Substitutions in a minibinder against a FecR domain protein

The target is a FecR protein domain-containing protein from Hyphomicrobiales.

Target sequence, possibly one domain of the protein: MLYVRHAATVALSVVMLAPLPLKAAETVGQAVLIKTEVRGAGGPLAVDDPVHRDEQIRTSLSGLGQFTFRDGTKLAVGAGSSVTIDKFVFDDSGSVKKLTINAAKGTFRWMSGNSDHSAYQIVTPAGTIGVRGTAFDFYVGANGVTAVVLLNGAAQFCGAGGCRQLKEQCDCVVAKRNGEISDPRRVNRDTLKKLGNQRALPFLSGDQQLSGRMGFVGGGCGLSTASKEPPNGISPRSAPANNPAPAQPNTPSVQSTPETPHTQAATPSTPATPSTPKDHDHHHHDRGDHDDEDDQGHDRDNGDRDGEHQHR

Starting binder sequence: EEEEEEEELEELQREYLELLRPVRDEVDVYMEKHWDGEGNTPEFKEEFKKMQRKMQEYFLKYYELTEKLEE

Predicted starting complex, target first:
Amino acid sequence: MLYVRHAATVALSVVMLAPLPLKAAETVGQAVLIKTEVRGAGGPLAVDDPVHRDEQIRTSLSGLGQFTFRDGTKLAVGAGSSVTIDKFVFDDSGSVKKLTINAAKGTFRWMSGNSDHSAYQIVTPAGTIGVRGTAFDFYVGANGVTAVVLLNGAAQFCGAGGCRQLKEQCDCVVAKRNGEISDPRRVNRDTLKKLGNQRALPFLSGDQQLSGRMGFVGGGCGLSTASKEPPNGISPRSAPANNPAPAQPNTPSVQSTPETPHTQAATPSTPATPSTPKDHDHHHHDRGDHDDEDDQGHDRDNGDRDGEHQHR
Amino acid sequence: EEEEEEEELEELQREYLELLRPVRDEVDVYMEKHWDGEGNTPEFKEEFKKMQRKMQEYFLKYYELTEKLEE
């Protein structure tokens, strides 16, 4: 065990020094999280290791790697996965002209960086994913079945059975080796049954957890299983205790408070002057909504305005 | 010998990846046109279908070789 670290370091140095930088020792990104075992072209990867064009990244059956490319694009590579960074053309302005990955199997989350939408292409055995400012999960199963689940933005999936557009959060398309492609519909647990793998979308079901913004970008789309198996890690002690004081939302105040004058008015309790008010929270709505803010939902109104007493 | 057989599989895997790349690049162009609505002619759809089938065939063969190499 002691020398594993040295071996990895030496391998990395050799790669960096090799004047026959293989075909393309061009660094295109780096690992930002590694759990269990994730391997690149030179063997096991560790956090901060660079990744290169043409590199194949593979994860063990419990492995997880998170990567950031030079344009800010993020890719999570979940358990049992294999992906190749097949094309990378960087524009020194901080964006890419082309970033293509080939995902041979496994499960993934993609979060587009700052480049133009035409820069990104994700190839799977059942078809190709195109993106428009997108975050999505996708799965490539051993039986050739592929699923794409939109988390944010818009995506397109095209295969031998035509193209489908994903436009709403949690839209899912499932494609089969024979060219069948489903219509977009919200992902659910039956989708996992059709994929033949209850862990096909582990970042949505919670079977694997992502760090950083990638863990925040999507909800679970109704697939969470955390309630079924306590995380063997420690429960955070859901132990309530965390903030018993705050009257936790059962702050009844929420339900009836609005009329109970005292508390609300004050929060600051500074009656001194007044008021309050404003508004709405101010305010406004739409109305022209009221004015200071230009969303349009407010001018038609309904008359529940407190602002009118703005001054008292 | 195992090592020789593995090298032959790796070379074959690379050959299928080389076949995939140009078709993948053409598919990329056609997908952009379809997204913007410019590729809705019957001619485009028929060509696109052919390209998708070819890309799928090459990728499936590449995938099979990847599985063998992981044994």

Every structure and binding outcome here is a prediction from a modeled interface, not a measurement.

1. We begin with K49->E and L60->F, both in the binder's second helix. K49 only grazes target A160, while L60 rests against target P125 and R177. In this round, the pair leaves the binder's predicted stickiness about the same, so the starting design remains our parent sequence. E49 still grazes A160, and F60 keeps the leucine's partners while reaching target N143 and G144. Touching more of these loops apparently adds little.

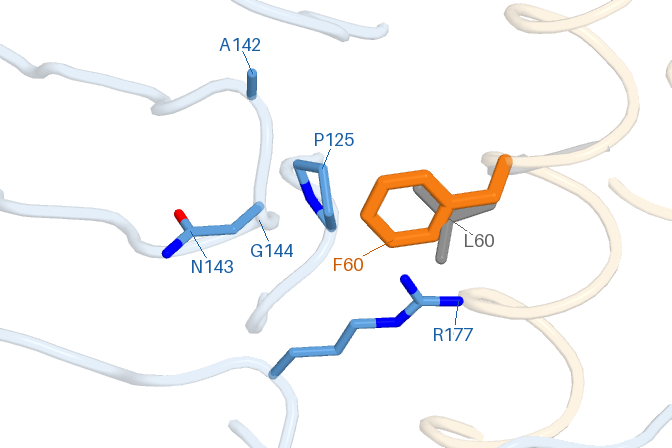
L60->F near target P125, N143, G144 and R177, with the old binder overlaid on the new pose, the old side chain gray, the new one orange and target residues blue. In every panel, a dashed line is a polar contact in that particular model; the text goes by what most predictions agree on, which may be fewer bonds.

2. Next is R24->F, in the first helix. The arginine forms a salt bridge with target D86, lies against T100, Q121 and V123, and sits near the like charge of K87. Under this substitution, predicted affinity moves downward, and we keep the parent sequence. The ring meets target D86, N102 and V123 and retains a backbone hydrogen bond to Q121. A nonpolar ring probably suits this charged patch poorly, since it offers neither D86 nor K87 a polar partner.

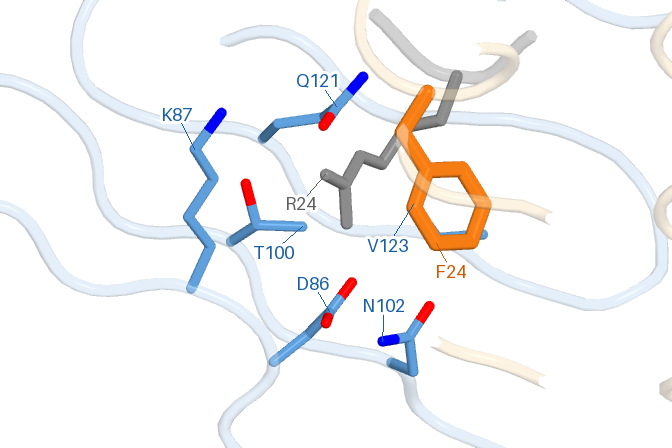
R24->F among target D86, K87, N102, Q121 and V123.

3. Now we pair R24->T with Y63->F. R24 again starts beside target D86 and K87, while Y63, in the second helix, leans on target A104 and K105. If these substitutions were made, binding would be expected to improve, and both enter the parent sequence. T24 hydrogen-bonds to K87, and F63 settles against target S82, N102 and A104. Trading charge repulsion for a hydrogen bond may outweigh the lost salt bridge, though we cannot divide the credit between the two changes.

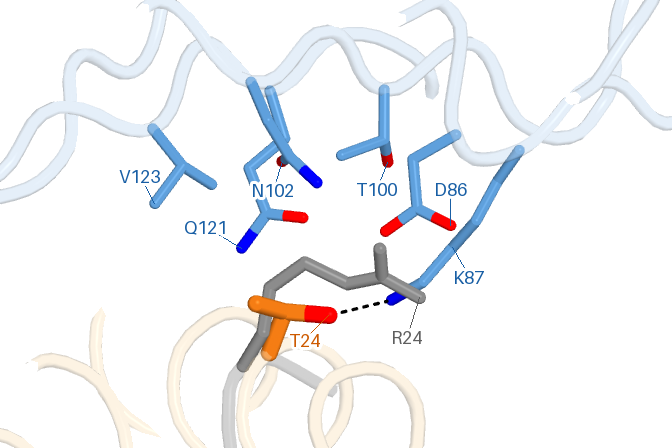
R24->T among target D86, K87, Q121 and V123.

4. We take Q52->M together with F63->Y, both in the second helix. Q52 hydrogen-bonds to the backbone of target P125 and touches A160, while F63 has the partners we just saw. The pair renders the modeled binder no more or less sticky, and neither is kept. M52 lies along target G127, G159 and A160, and Y63 holds on to A104 alone. That hints that T24 mattered more in the previous round, unless methionine is masking a cost of tyrosine.

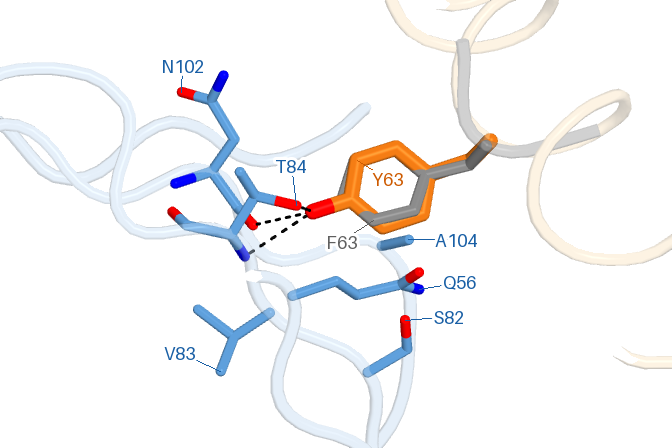
F63->Y beside target S82, N102 and A104.

5. This round combines M31->K and T66->Y. M31, in the first helix, nestles against target T128, I129 and C158, and T66, in the second, touches target Q56. Under these substitutions, computed affinity moves sharply downward, so the parent sequence stands. The binder cannot be placed reliably, which leaves no new contacts to interpret. Burying a charge in the methionine's place is a plausible cause, but the bulky tyrosine could also be responsible.

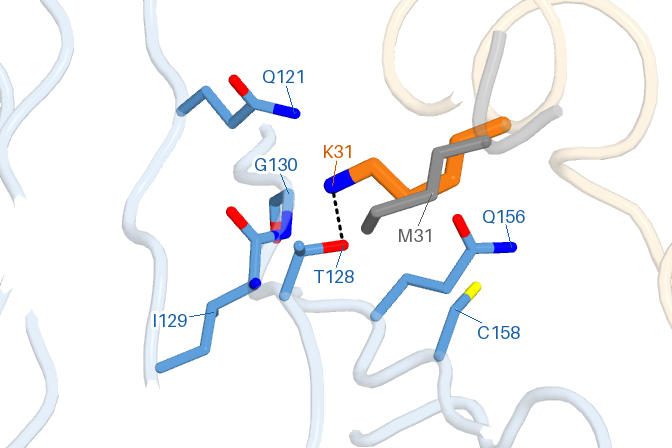
M31->K with target T128, I129, Q156 and C158.

6. Consider F59->L on its own. This second-helix ring spans target N102 to A104 and V123 to P125. If the substitution were made, the prediction is that binding would improve, so L59 joins the parent sequence. Leucine retains target N102, T124 and P125, while elsewhere binder N40 gains a hydrogen bond to the backbone of target C163. Since leucine itself touches less, the benefit may come from letting its neighbors settle more comfortably.

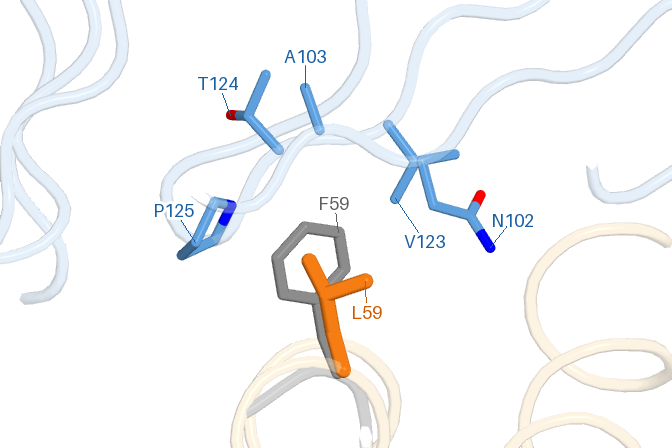
F59->L near target N102, V123, T124 and P125, with the old binder overlaid on the new pose.

7. Next come Q52->K and F63->V. Q52 bonds to the backbone of target P125, and F63 now covers target Q56, S82, V83 and N102 to A104. In this round, the substitutions render the binder far less sticky in the prediction, and both are dropped. The binder repositions, K52 finds no lasting partner, and V63 merely brushes target A104. Valine is probably too short to replace the ring, although the lost hydrogen bond at position 52 may contribute.

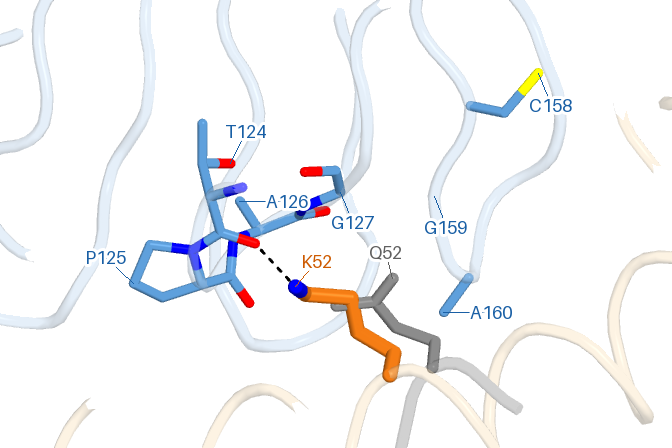
Q52->K beside target P125, A126, G159 and A160.

8. We turn to E8->S and Y62->L. E8, early in the first helix, has no regular partner on the target, while Y62, in the second, rests on target T84 and hydrogen-bonds to it. Under this pair, predicted affinity moves downward, leaving the parent sequence unchanged. S8 is also unengaged, and L62 only skims target Q56 and T84. The likelier cause is at position 62, where leucine has neither the tyrosine's reach nor its hydroxyl.

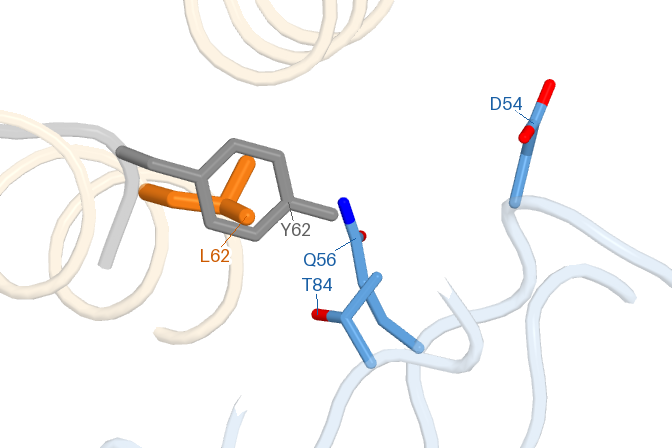
Y62->L with target D54, Q56 and T84.

9. Here the substitution is V27->L, at a first-helix position that touches target T128. If it were made, binding would be expected to stay much the same, so we retain valine. Leucine makes only glancing contact with target Q121 and T128. Binder M31 gains contact with target I129 while binder W35 loses target G130 and V131, and these changes may cancel.

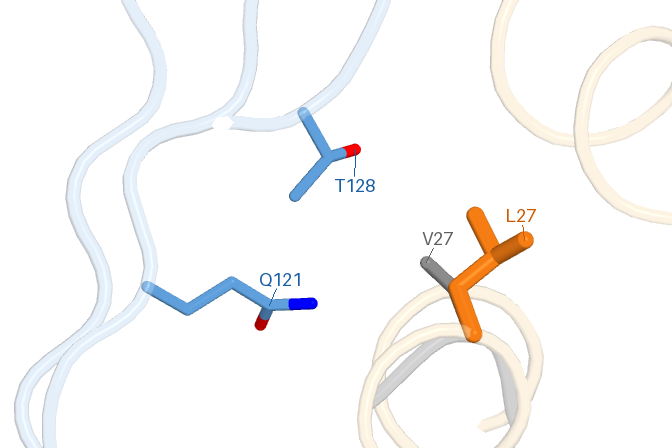
V27->L beside target Q121 and T128.

10. Now take E4->D and R14->I, two first-helix positions with no persistent hold on the target. Together they render the modeled binder no more or less sticky, and the parent sequence carries on without them. Neither new side chain engages the target, which probably explains why even the loss of a charge is tolerated.

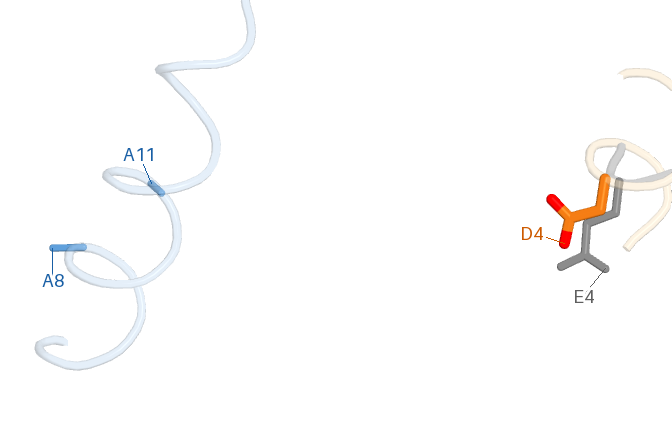
E4->D with target A8 and A11.

11. We move to neighbors in the second helix, M55->Q and Q56->L. M55 lightly touches target V123 and T128, and binder Q56 hydrogen-bonds to the backbones of target P125 and R177. Under these substitutions, computed affinity moves downward, and we keep neither. Q55 makes the same light contacts, while L56 simply rests on P125. Leucine cannot bridge the two loops with hydrogen bonds, a likely cost, though added polarity at position 55 may also matter.

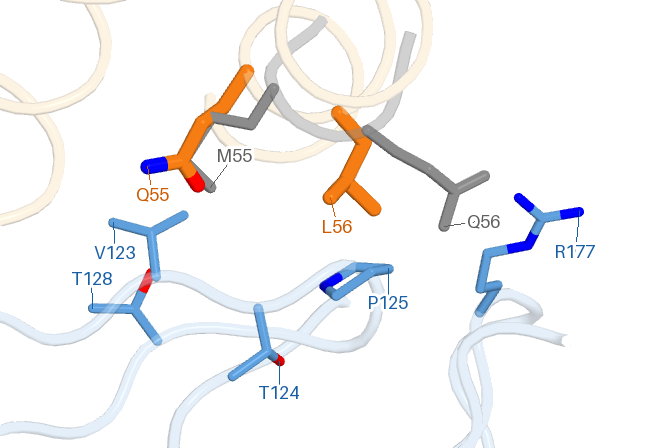
Q56->L and M55->Q among target V123, P125, T128 and R177.

12. E8->R reverses the charge at a first-helix position that lacks a stable target partner. If it were made, predicted binding would be essentially untouched, and the parent sequence keeps E8. Arginine finds no lasting partner either, so charge here seems to matter little.

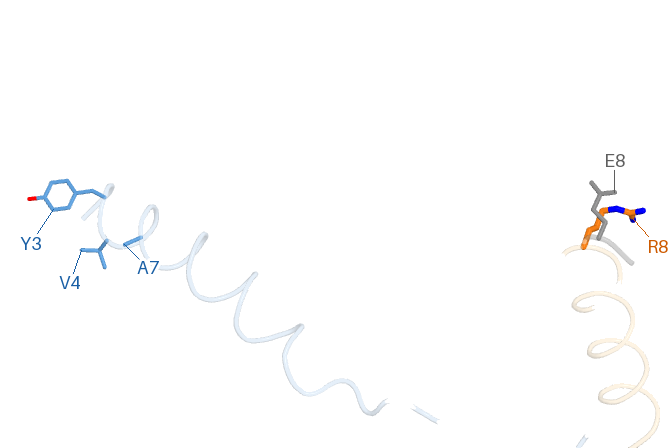
E8->R with target Y3, V4 and A7.

13. Next we combine E8->D with L59->V. E8 is unengaged, while L59 sits against target N102, T124 and P125. In this round, the pair is predicted to render the binder far less sticky, and it is set aside. D8 remains unengaged, and V59 reaches only P125. Because position 8 tolerates a charge reversal, suspicion falls on valine, which is probably too short to fill this site.

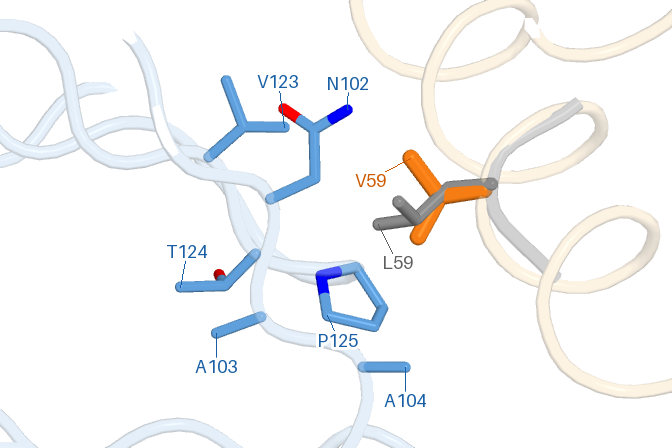
L59->V among target N102, V123, T124 and P125.

14. Now we try Q52->H and E70->N. Q52 bonds to the backbone of target P125 and touches A160, while E70, near the end of the second helix, forms a salt bridge with target R58. Under this pair, predicted affinity moves upward, and both enter the parent sequence. H52 lies against target A126, G159 and A160, and N70 hydrogen-bonds to target Q56 while still touching R58. The binder also reseats, and its R53 gains hydrogen bonds to the backbones of target R177 and N178. This new fit may explain the gain, but neither substitution is tested alone.

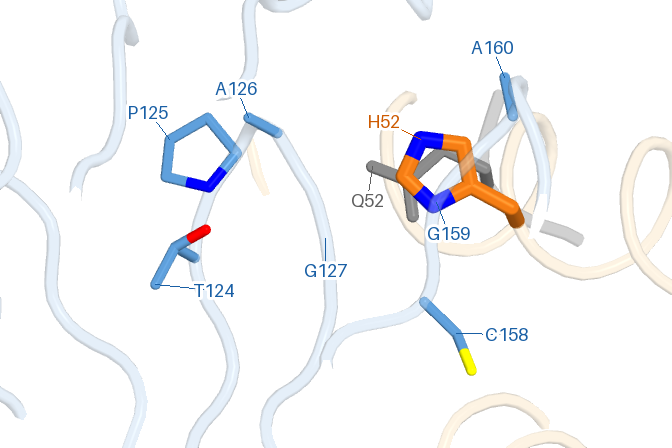
Q52->H beside target P125, A126, G159 and A160.

The best design overall carries R24->T, Q52->H, F59->L, Y63->F and E70->N. It is predicted to bind far better than the starting design, with a confidently modeled interface.

Final binder sequence: EEEEEEEELEELQREYLELLRPVTDEVDVYMEKHWDGEGNTPEFKEEFKKMHRKMQEYLLKYFELTEKLNE

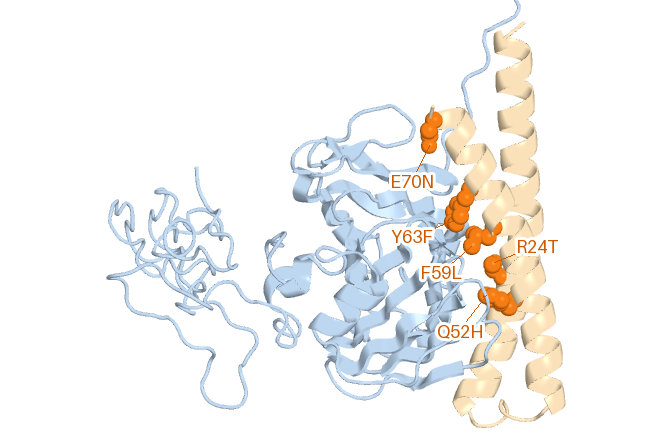
The whole final complex, with the target pale blue, the binder pale orange and side chains that differ from the start as orange spheres.

So what does this target want? Along the binder's first helix, the predictions favor polar partners for the target's charges: R21 for target D54 and D86, T24 and D25 for K87, D28 for K98, and E32 for R132. Beside them, binder M31 and W35 supply nonpolar surface against target T128, C158, G130 and A155. Of these positions, only 24 and 31 are varied, so the others rest on modeled contacts alone.

Along the second helix, the predictions favor leucine at 59, against target P125, over the larger phenylalanine and apparently over the shorter valine. Paired substitutions point to an aromatic ring at 63, tyrosine at 62 for target T84, and glutamine at 56 to reach the target's loop backbones. Histidine at 52 and asparagine at 70 are favored together.

The predictions argue against phenylalanine at 24 and, less certainly, against lysine at 31 or 52, tyrosine at 66, glutamine at 55, valine at 59 or 63, and leucine at 56 or 62. They suggest little to gain at binder positions 4, 8 and 14, which make no lasting contact with the target.